# Mutating a minibinder against a DUF4276 family protein

The target was a DUF4276 family protein from Betaproteobacteria, or possibly one domain of it.

Target sequence: MRRLLPIVEGHGEIPAVPILIRNILATRGIHDVQPLSAWRHGEYPSVAKKFDSIFLAAIKENAPILWVMDFDSKDHDCPVKEEQNLLARAESLRPGWPIKIAFLVKEYETLFLIDETATRKVFPDIPAKTSFPENPENIRGAKEWLSKARPSSGSAYKETVHQAKITAHLNFELLRARSSDFAHLERAVVELANSAVPL

Its site comprised a loop stretch from Ser37 to Pro45 and a helical face from Lys49 to Glu61, along with His11, Ile14 and Leu93. The binder was an 83-residue miniprotein.

Starting sequence: MEELTKEELFKLAKDDGVPEELINEFFELYEKVEDTDDKEADYILINEKKLAFLIKAGDELYMMKVDIKEEKILSIEKFKLKR

Predicted complex (target, then binder):
Amino acid sequence: MRRLLPIVEGHGEIPAVPILIRNILATRGIHDVQPLSAWRHGEYPSVAKKFDSIFLAAIKENAPILWVMDFDSKDHDCPVKEEQNLLARAESLRPGWPIKIAFLVKEYETLFLIDETATRKVFPDIPAKTSFPENPENIRGAKEWLSKARPSSGSAYKETVHQAKITAHLNFELLRARSSDFAHLERAVVELANSAVPL
Amino acid sequence: MEELTKEELFKLAKDDGVPEELINEFFELYEKVEDTDDKEADYILINEKKLAFLIKAGDELYMMKVDIKEEKILSIEKFKLKR
Repeated sequence: MRRLLPIVEGHGEIPAVPILIRNILATRGIHDVQPLSAWRHGEYPSVAKKFDSIFLAAIKENAPILWVMDFDSKDHDCPVKEEQNLLARAESLRPGWPIKIAFLVKEYETLFLIDETATRKVFPDIPAKTSFPENPENIRGAKEWLSKARPSSGSAYKETVHQAKITAHLNFELLRARSSDFAHLERAVVELANSAVPL
Repeated sequence: MEELTKEELFKLAKDDGVPEELINEFFELYEKVEDTDDKEADYILINEKKLAFLIKAGDELYMMKVDIKEEKILSIEKFKLKR
């Protein structure tokens, strides 16, 4: 059984990203690769400083690395440039180590605003008349939107409770068509599943 | 802002459930590690029960894994990086 190490930003992503990886691989008929328990670091701005030490610790797990981060354009100039910078640092530290970085703009929960059906399965109390955003990737504060969409008597969106639950229902065909960030993440998972760590 | 201070690291690890005694053990290790210009500390939550404290200093990386539930140090490993 080959392994894949997810590195994530938030507490809710710890259970959610391994579910996402397993479900993507199962959809692609890949059954000989399993995610390790996800590693969690702090929020993205601090990761740029600590990338080297985290990466060097992660390669000791002897597995390809999928690094998933939220990206808010208010906080950073360009996700493509930042991805290229971080991958160049990884190559400098350990040439040829299989690693992919997937930025989700503006945050992971944007995927939930795109997949209304999956979201309603976990939050059936969202009124049927509620219109999900037409352009979810333009919404800052997807977590806040989810909380506000529920009746005032309902509990707020809590990543440690709800992120994994909604993730388990995500429709990858829909997300691939509607989110270039998801399409990139999905490709990264498949590519890493076909990768071998160097000797 | 991008670097965790000792106080910030203490608070974050404590909020993740790490006993203060283990955090103090990490700081004792940190003080023993050579004071290179690039010396830094961080931690990674591996799962709900385990955490790894990290120290990067020059071409060395220290990793102290702890069991949060059992309140124990699981390992202290040193890795020589490129040289």

Each variant was made from the best design so far, the working design, and compared with it. Every structure and effect described here came from prediction, and none was measured.

## The first strand and the N-terminal region

The first mutation was Ile46Leu, in the binder's first strand. The starting design could not be placed reliably on the target, so Ile46 had no known partner. The resulting binder was predicted to grip more firmly and became the working design. Leu46 lay against the target's Trp39, perhaps because branching farther from the backbone let it fit the indole better.

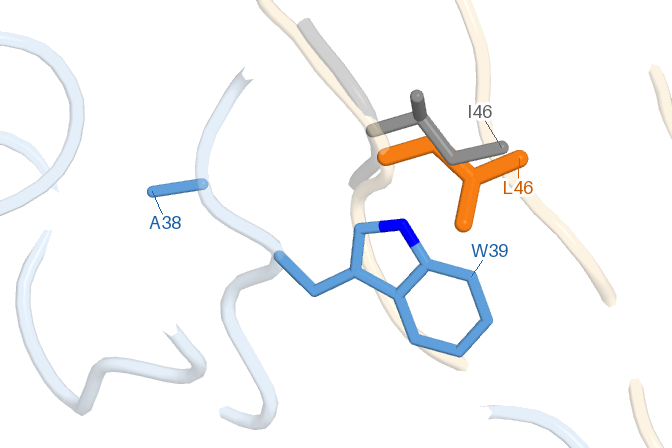
Ile46Leu near the target's Ala38 and Trp39, with the old side chain gray, the new one orange and target residues blue. Only one of the repeated predictions is pictured each time, with dashes for its possible hydrogen bonds; only those that persist from model to model count as bonds in the text.

Next came Glu3Arg with Asp16Asn. Glu3, in the N-terminal loop, had formed a salt bridge with the target's Lys49, while Asp16, in the first helix, had formed one with Arg40 and hydrogen-bonded to His11. Predicted binding was far weaker, and the pair was dropped. No dependable pose remained. Both mutations removed an acid facing a basic residue, a plausible cause, though neither was tested alone.

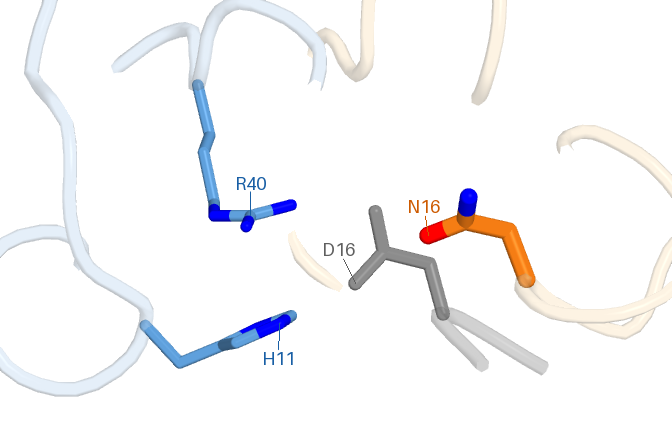
Asp16Asn near the target's His11 and Arg40.

Leu12Tyr replaced a first-helix residue that had only grazed the target's Glu43. Computed binding held about level, so leucine stayed. The ring rested on the target's Glu43 and Tyr44, and small contacts shifted elsewhere. Binder Asp16 also came close to Glu43, and that repulsion may have offset any gain.

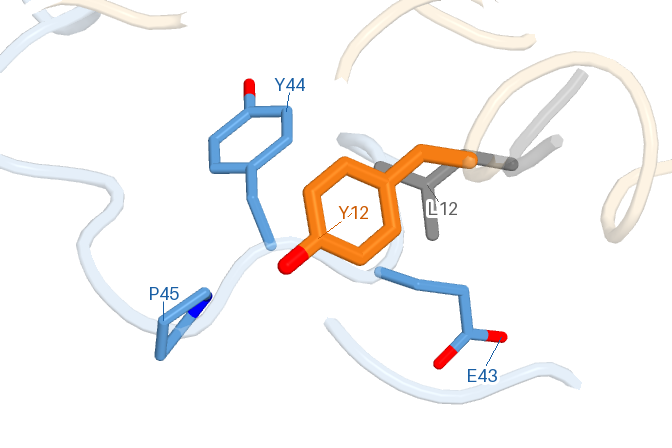
Leu12Tyr beside the target's Glu43, Tyr44 and Pro45.

## The sheet against Trp39 and Ala57

Met63Tyr changed a third-strand residue that had leaned on the target's Ala57. The variant likely lost to the working design on binding and was set aside. Its placement became uncertain, possibly because a rigid ring could not settle where flexible methionine had.

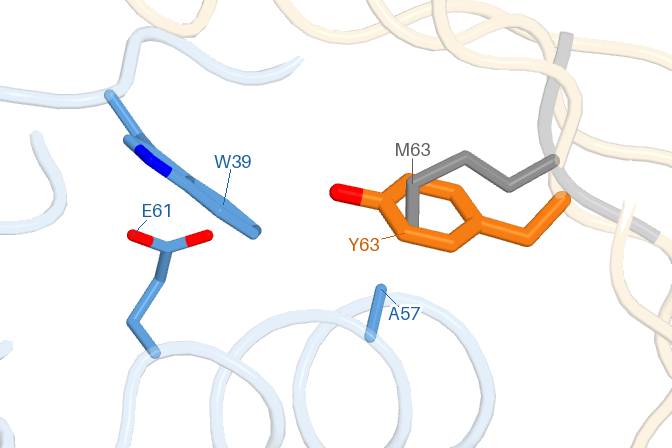
Met63Tyr with the target's Trp39, Ala57 and Glu61.

Leu46Val shortened the side chain lying on the target's Trp39. The modelled interface became weaker, and leucine was retained. As with isoleucine, no clear binding mode emerged, suggesting that β-branched residues reached the indole poorly from here.

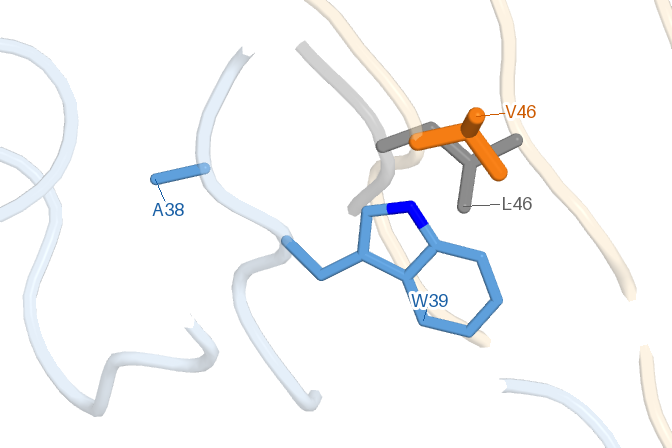
Leu46Val near the target's Ala38 and Trp39.

Leu54Ala trimmed a second-strand residue that had covered the target's Ala57. The predicted grip loosened greatly, and the mutation was discarded. The binder no longer docked convincingly, probably because a methyl group left a gap between the sheet and the target helix.

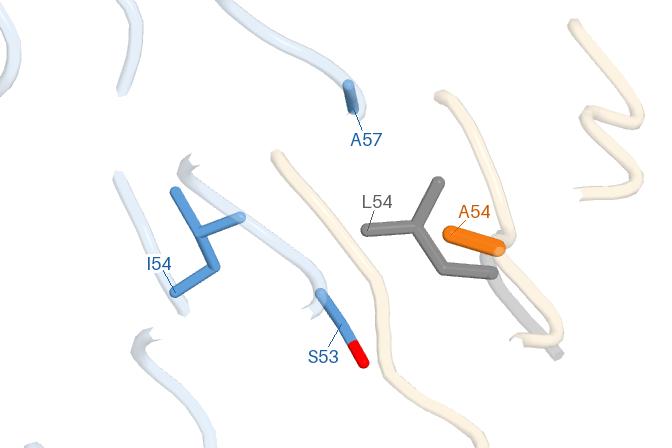
Leu54Ala facing the target's Ser53, Ile54 and Ala57.

## The N-terminus

Met1Gln altered the binder's first residue, which had brushed the target's Lys49. It gave a binder expected to hold about as firmly, and was not adopted. Glutamine made the same glancing contact, as one might expect at a loose chain end. Elsewhere, binder Ile44 picked up the target's Ile54, while binder Met63 slipped off Ala57.

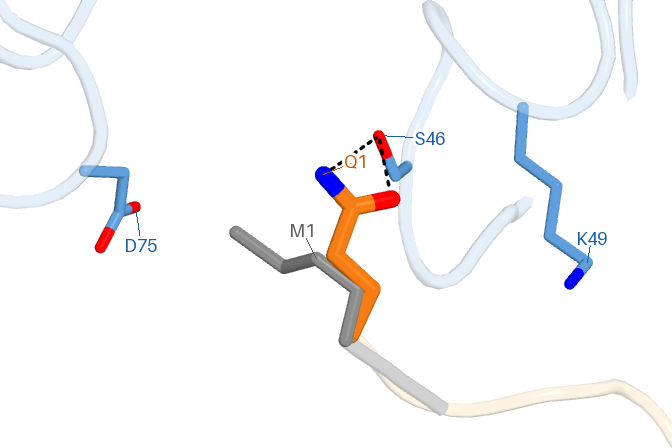
Met1Gln near the target's Ser46, Lys49 and Asp75.

## Between the target's loop and helix

Ile44Val removed a methyl group from a first-strand residue nestled against the target's Trp39, Arg40 and His41. Binding was computed to be stronger, and this became the working design. Val44 kept only the Trp39 contact in this model, and binder Lys56 left the target's Ser53. Those losses did not explain the gain, although a smaller residue may have eased crowding.

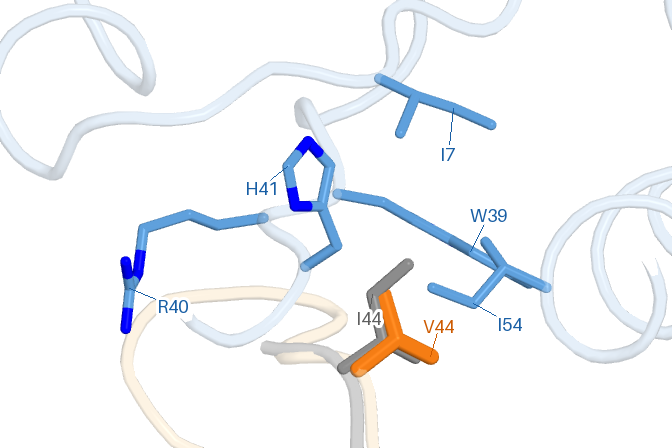
Ile44Val among the target's Ile7, Trp39, Arg40, His41 and Ile54.

Asp42Asn and Phe79Tyr were made together. Asp42, in the first strand, had hydrogen-bonded to the target's Tyr44 and sat against it and Lys50; Phe79, in the fourth, had rested on Lys60. Predicted binding strength grew substantially, and both were carried forward. The new residues kept the same partners, so the contacts offered no explanation. A neutral amide may have been cheaper to bury, or the added hydroxyl may have suited the lysine's polar surroundings, but neither mutation could be credited alone.

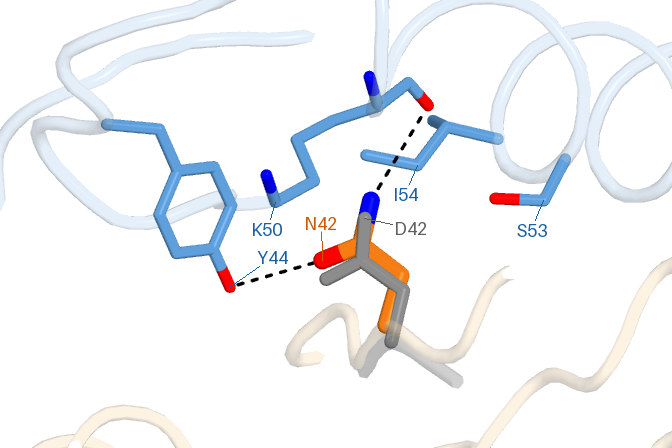
Asp42Asn with the target's Tyr44, Lys50, Ser53 and Ile54.

Leu54Phe enlarged a binder residue that now touched the target's Ser53, Ile54 and Ala57. The variant likely lost on binding by a wide margin, and leucine stayed. The ring contacted Ala57 alone. Taken with the alanine result, this suggested a space suited to leucine's size and shape.

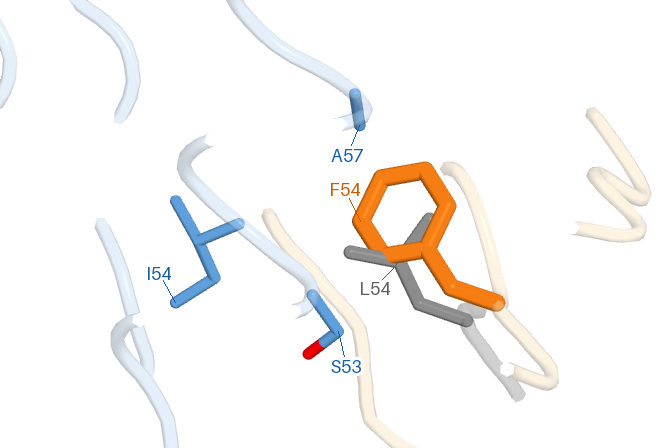
Leu54Phe facing the target's Ser53, Ile54 and Ala57.

Val44Trp put an indole where binder valine had met the target's Trp39 and, in the current model, Arg40. The interface was predicted to become much weaker, so valine remained. The complex had no trustworthy arrangement. With valine ahead of both isoleucine and tryptophan, room here appeared limited.

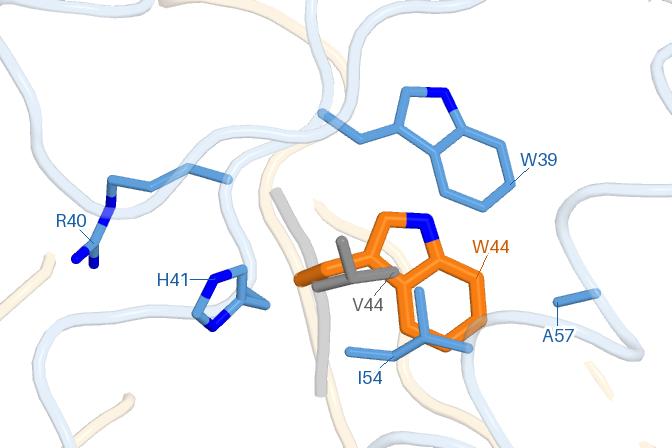
Val44Trp among the target's Trp39, Arg40, His41, Ile54 and Ala57.

## Around Lys49 and Lys50

Glu2Met changed a residue in the binder's N-terminal loop with no consistent target partner. The modelled grip stayed much as it was, and the mutation was not kept. Methionine just reached the target's Lys49, presumably burying too little surface to matter.

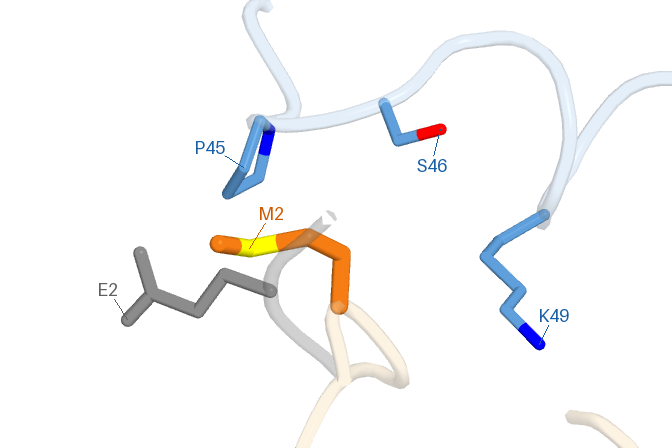
Glu2Met near the target's Pro45, Ser46 and Lys49.

Asn42Tyr replaced the binder amide that had hydrogen-bonded to the target's Tyr44 and lain against it and Lys50. This binder was predicted to hold far less firmly and was passed over. Tyrosine touched both residues and Ser53, but the hydrogen bond was gone. Binder Leu54 also lost the target's Ser53, and binder Lys56 lost Asp52 and Leu56, as though the ring had wedged the sheet away from the helix.

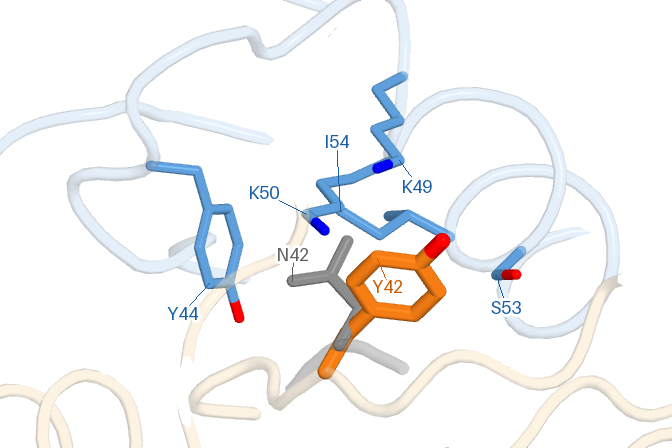
Asn42Tyr with the target's Tyr44, Lys49, Lys50, Ser53 and Ile54.

## Across the sheet and its edge

Leu46Phe came with Tyr79Met, at binder positions that had contacted the target's Trp39 and Lys60, respectively. Computed binding was far weaker than the working design's, and neither was retained. Both partners were preserved, leaving the drop unexplained. Phenylalanine may have fitted poorly, methionine may have been a poor substitute for a ring, or both.

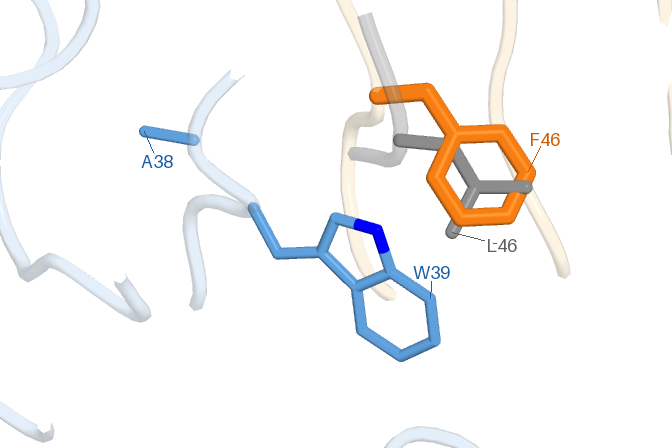
Leu46Phe near the target's Ala38 and Trp39.

Leu45Gly removed a first-strand side chain that had rested on the target's Arg40, to which this residue was also hydrogen-bonded backbone to backbone. Predicted binding strength was essentially unchanged, and the working design stood. Glycine kept the hydrogen bond but lost the packing, and binder Lys56 left the target's Asp52. The side chain therefore seemed dispensable for binding.

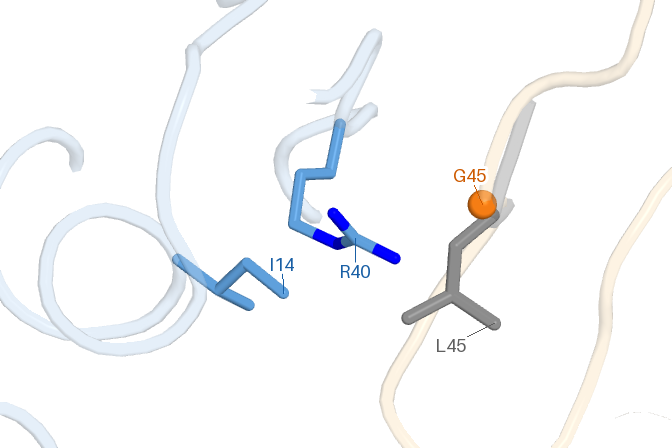
Leu45Gly near the target's Ile14 and Arg40.

Leu61Phe changed a third-strand residue lying across the target's Ser53, Leu56 and Ala57. It likely won on binding and was carried forward. Phenylalanine kept those partners, and binder Val44 gained the target's His41. The broader ring probably covered this stretch of helix more fully.

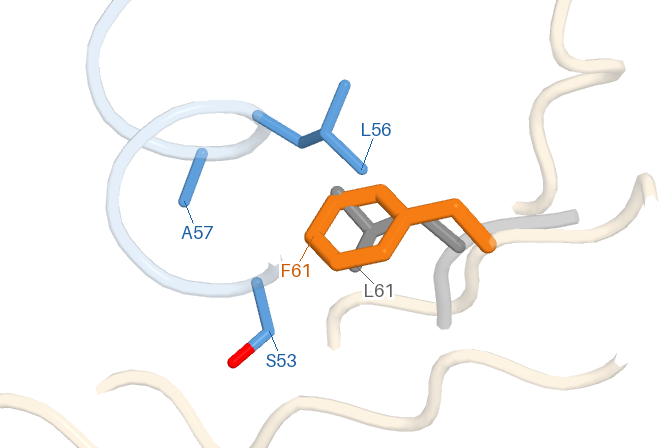
Leu61Phe facing the target's Ser53, Leu56 and Ala57.

## What the target wants

The best design carried Asp42Asn, Ile44Val, Ile46Leu, Leu61Phe and Phe79Tyr. It was predicted to bind far better than the start, with a well-defined interface.

Final sequence: MEELTKEELFKLAKDDGVPEELINEFFELYEKVEDTDDKEANYVLLNEKKLAFLIKAGDEFYMMKVDIKEEKILSIEKYKLKR

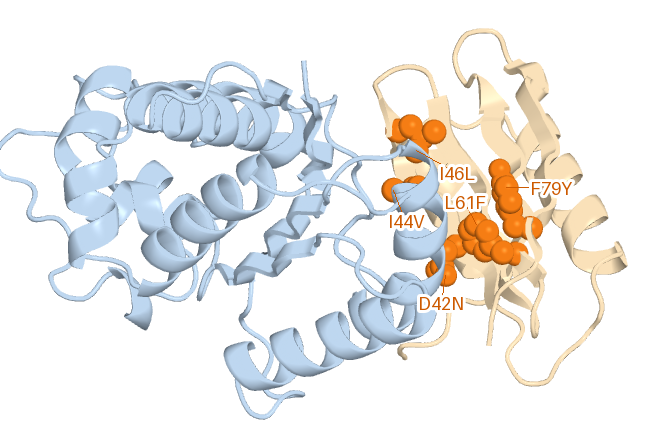
The final complex, with the target pale blue, the binder pale orange and the side chains that differ from the start as orange spheres.

The predictions favored a closely fitted hydrophobic sheet. Against the target's Trp39, that meant leucine at binder position 46 and a small valine at 44, with the backbone of 45 bonded to the target's Arg40. Over the helix around Ala57, it meant leucine at binder position 54, phenylalanine at 61 and methionine at 63.

Around that core, they favored binder Asn42 together with Tyr79, which lay on the target's Lys60. In the final model, Asn42 sat against the target's Lys50 and hydrogen-bonded to Ser53 rather than Tyr44. Keeping the acids at binder positions 3 and 16 was also favored, though they were tested only as a pair and only Asp16 retained its salt bridge, to the target's Arg40.

The substitutions tried at binder positions 1, 2, 12 and 45 made little difference. The predictions argued against the bulky rings tried at 42, 44, 54 and 63, against β-branching at 46, and against cutting 54 back to alanine.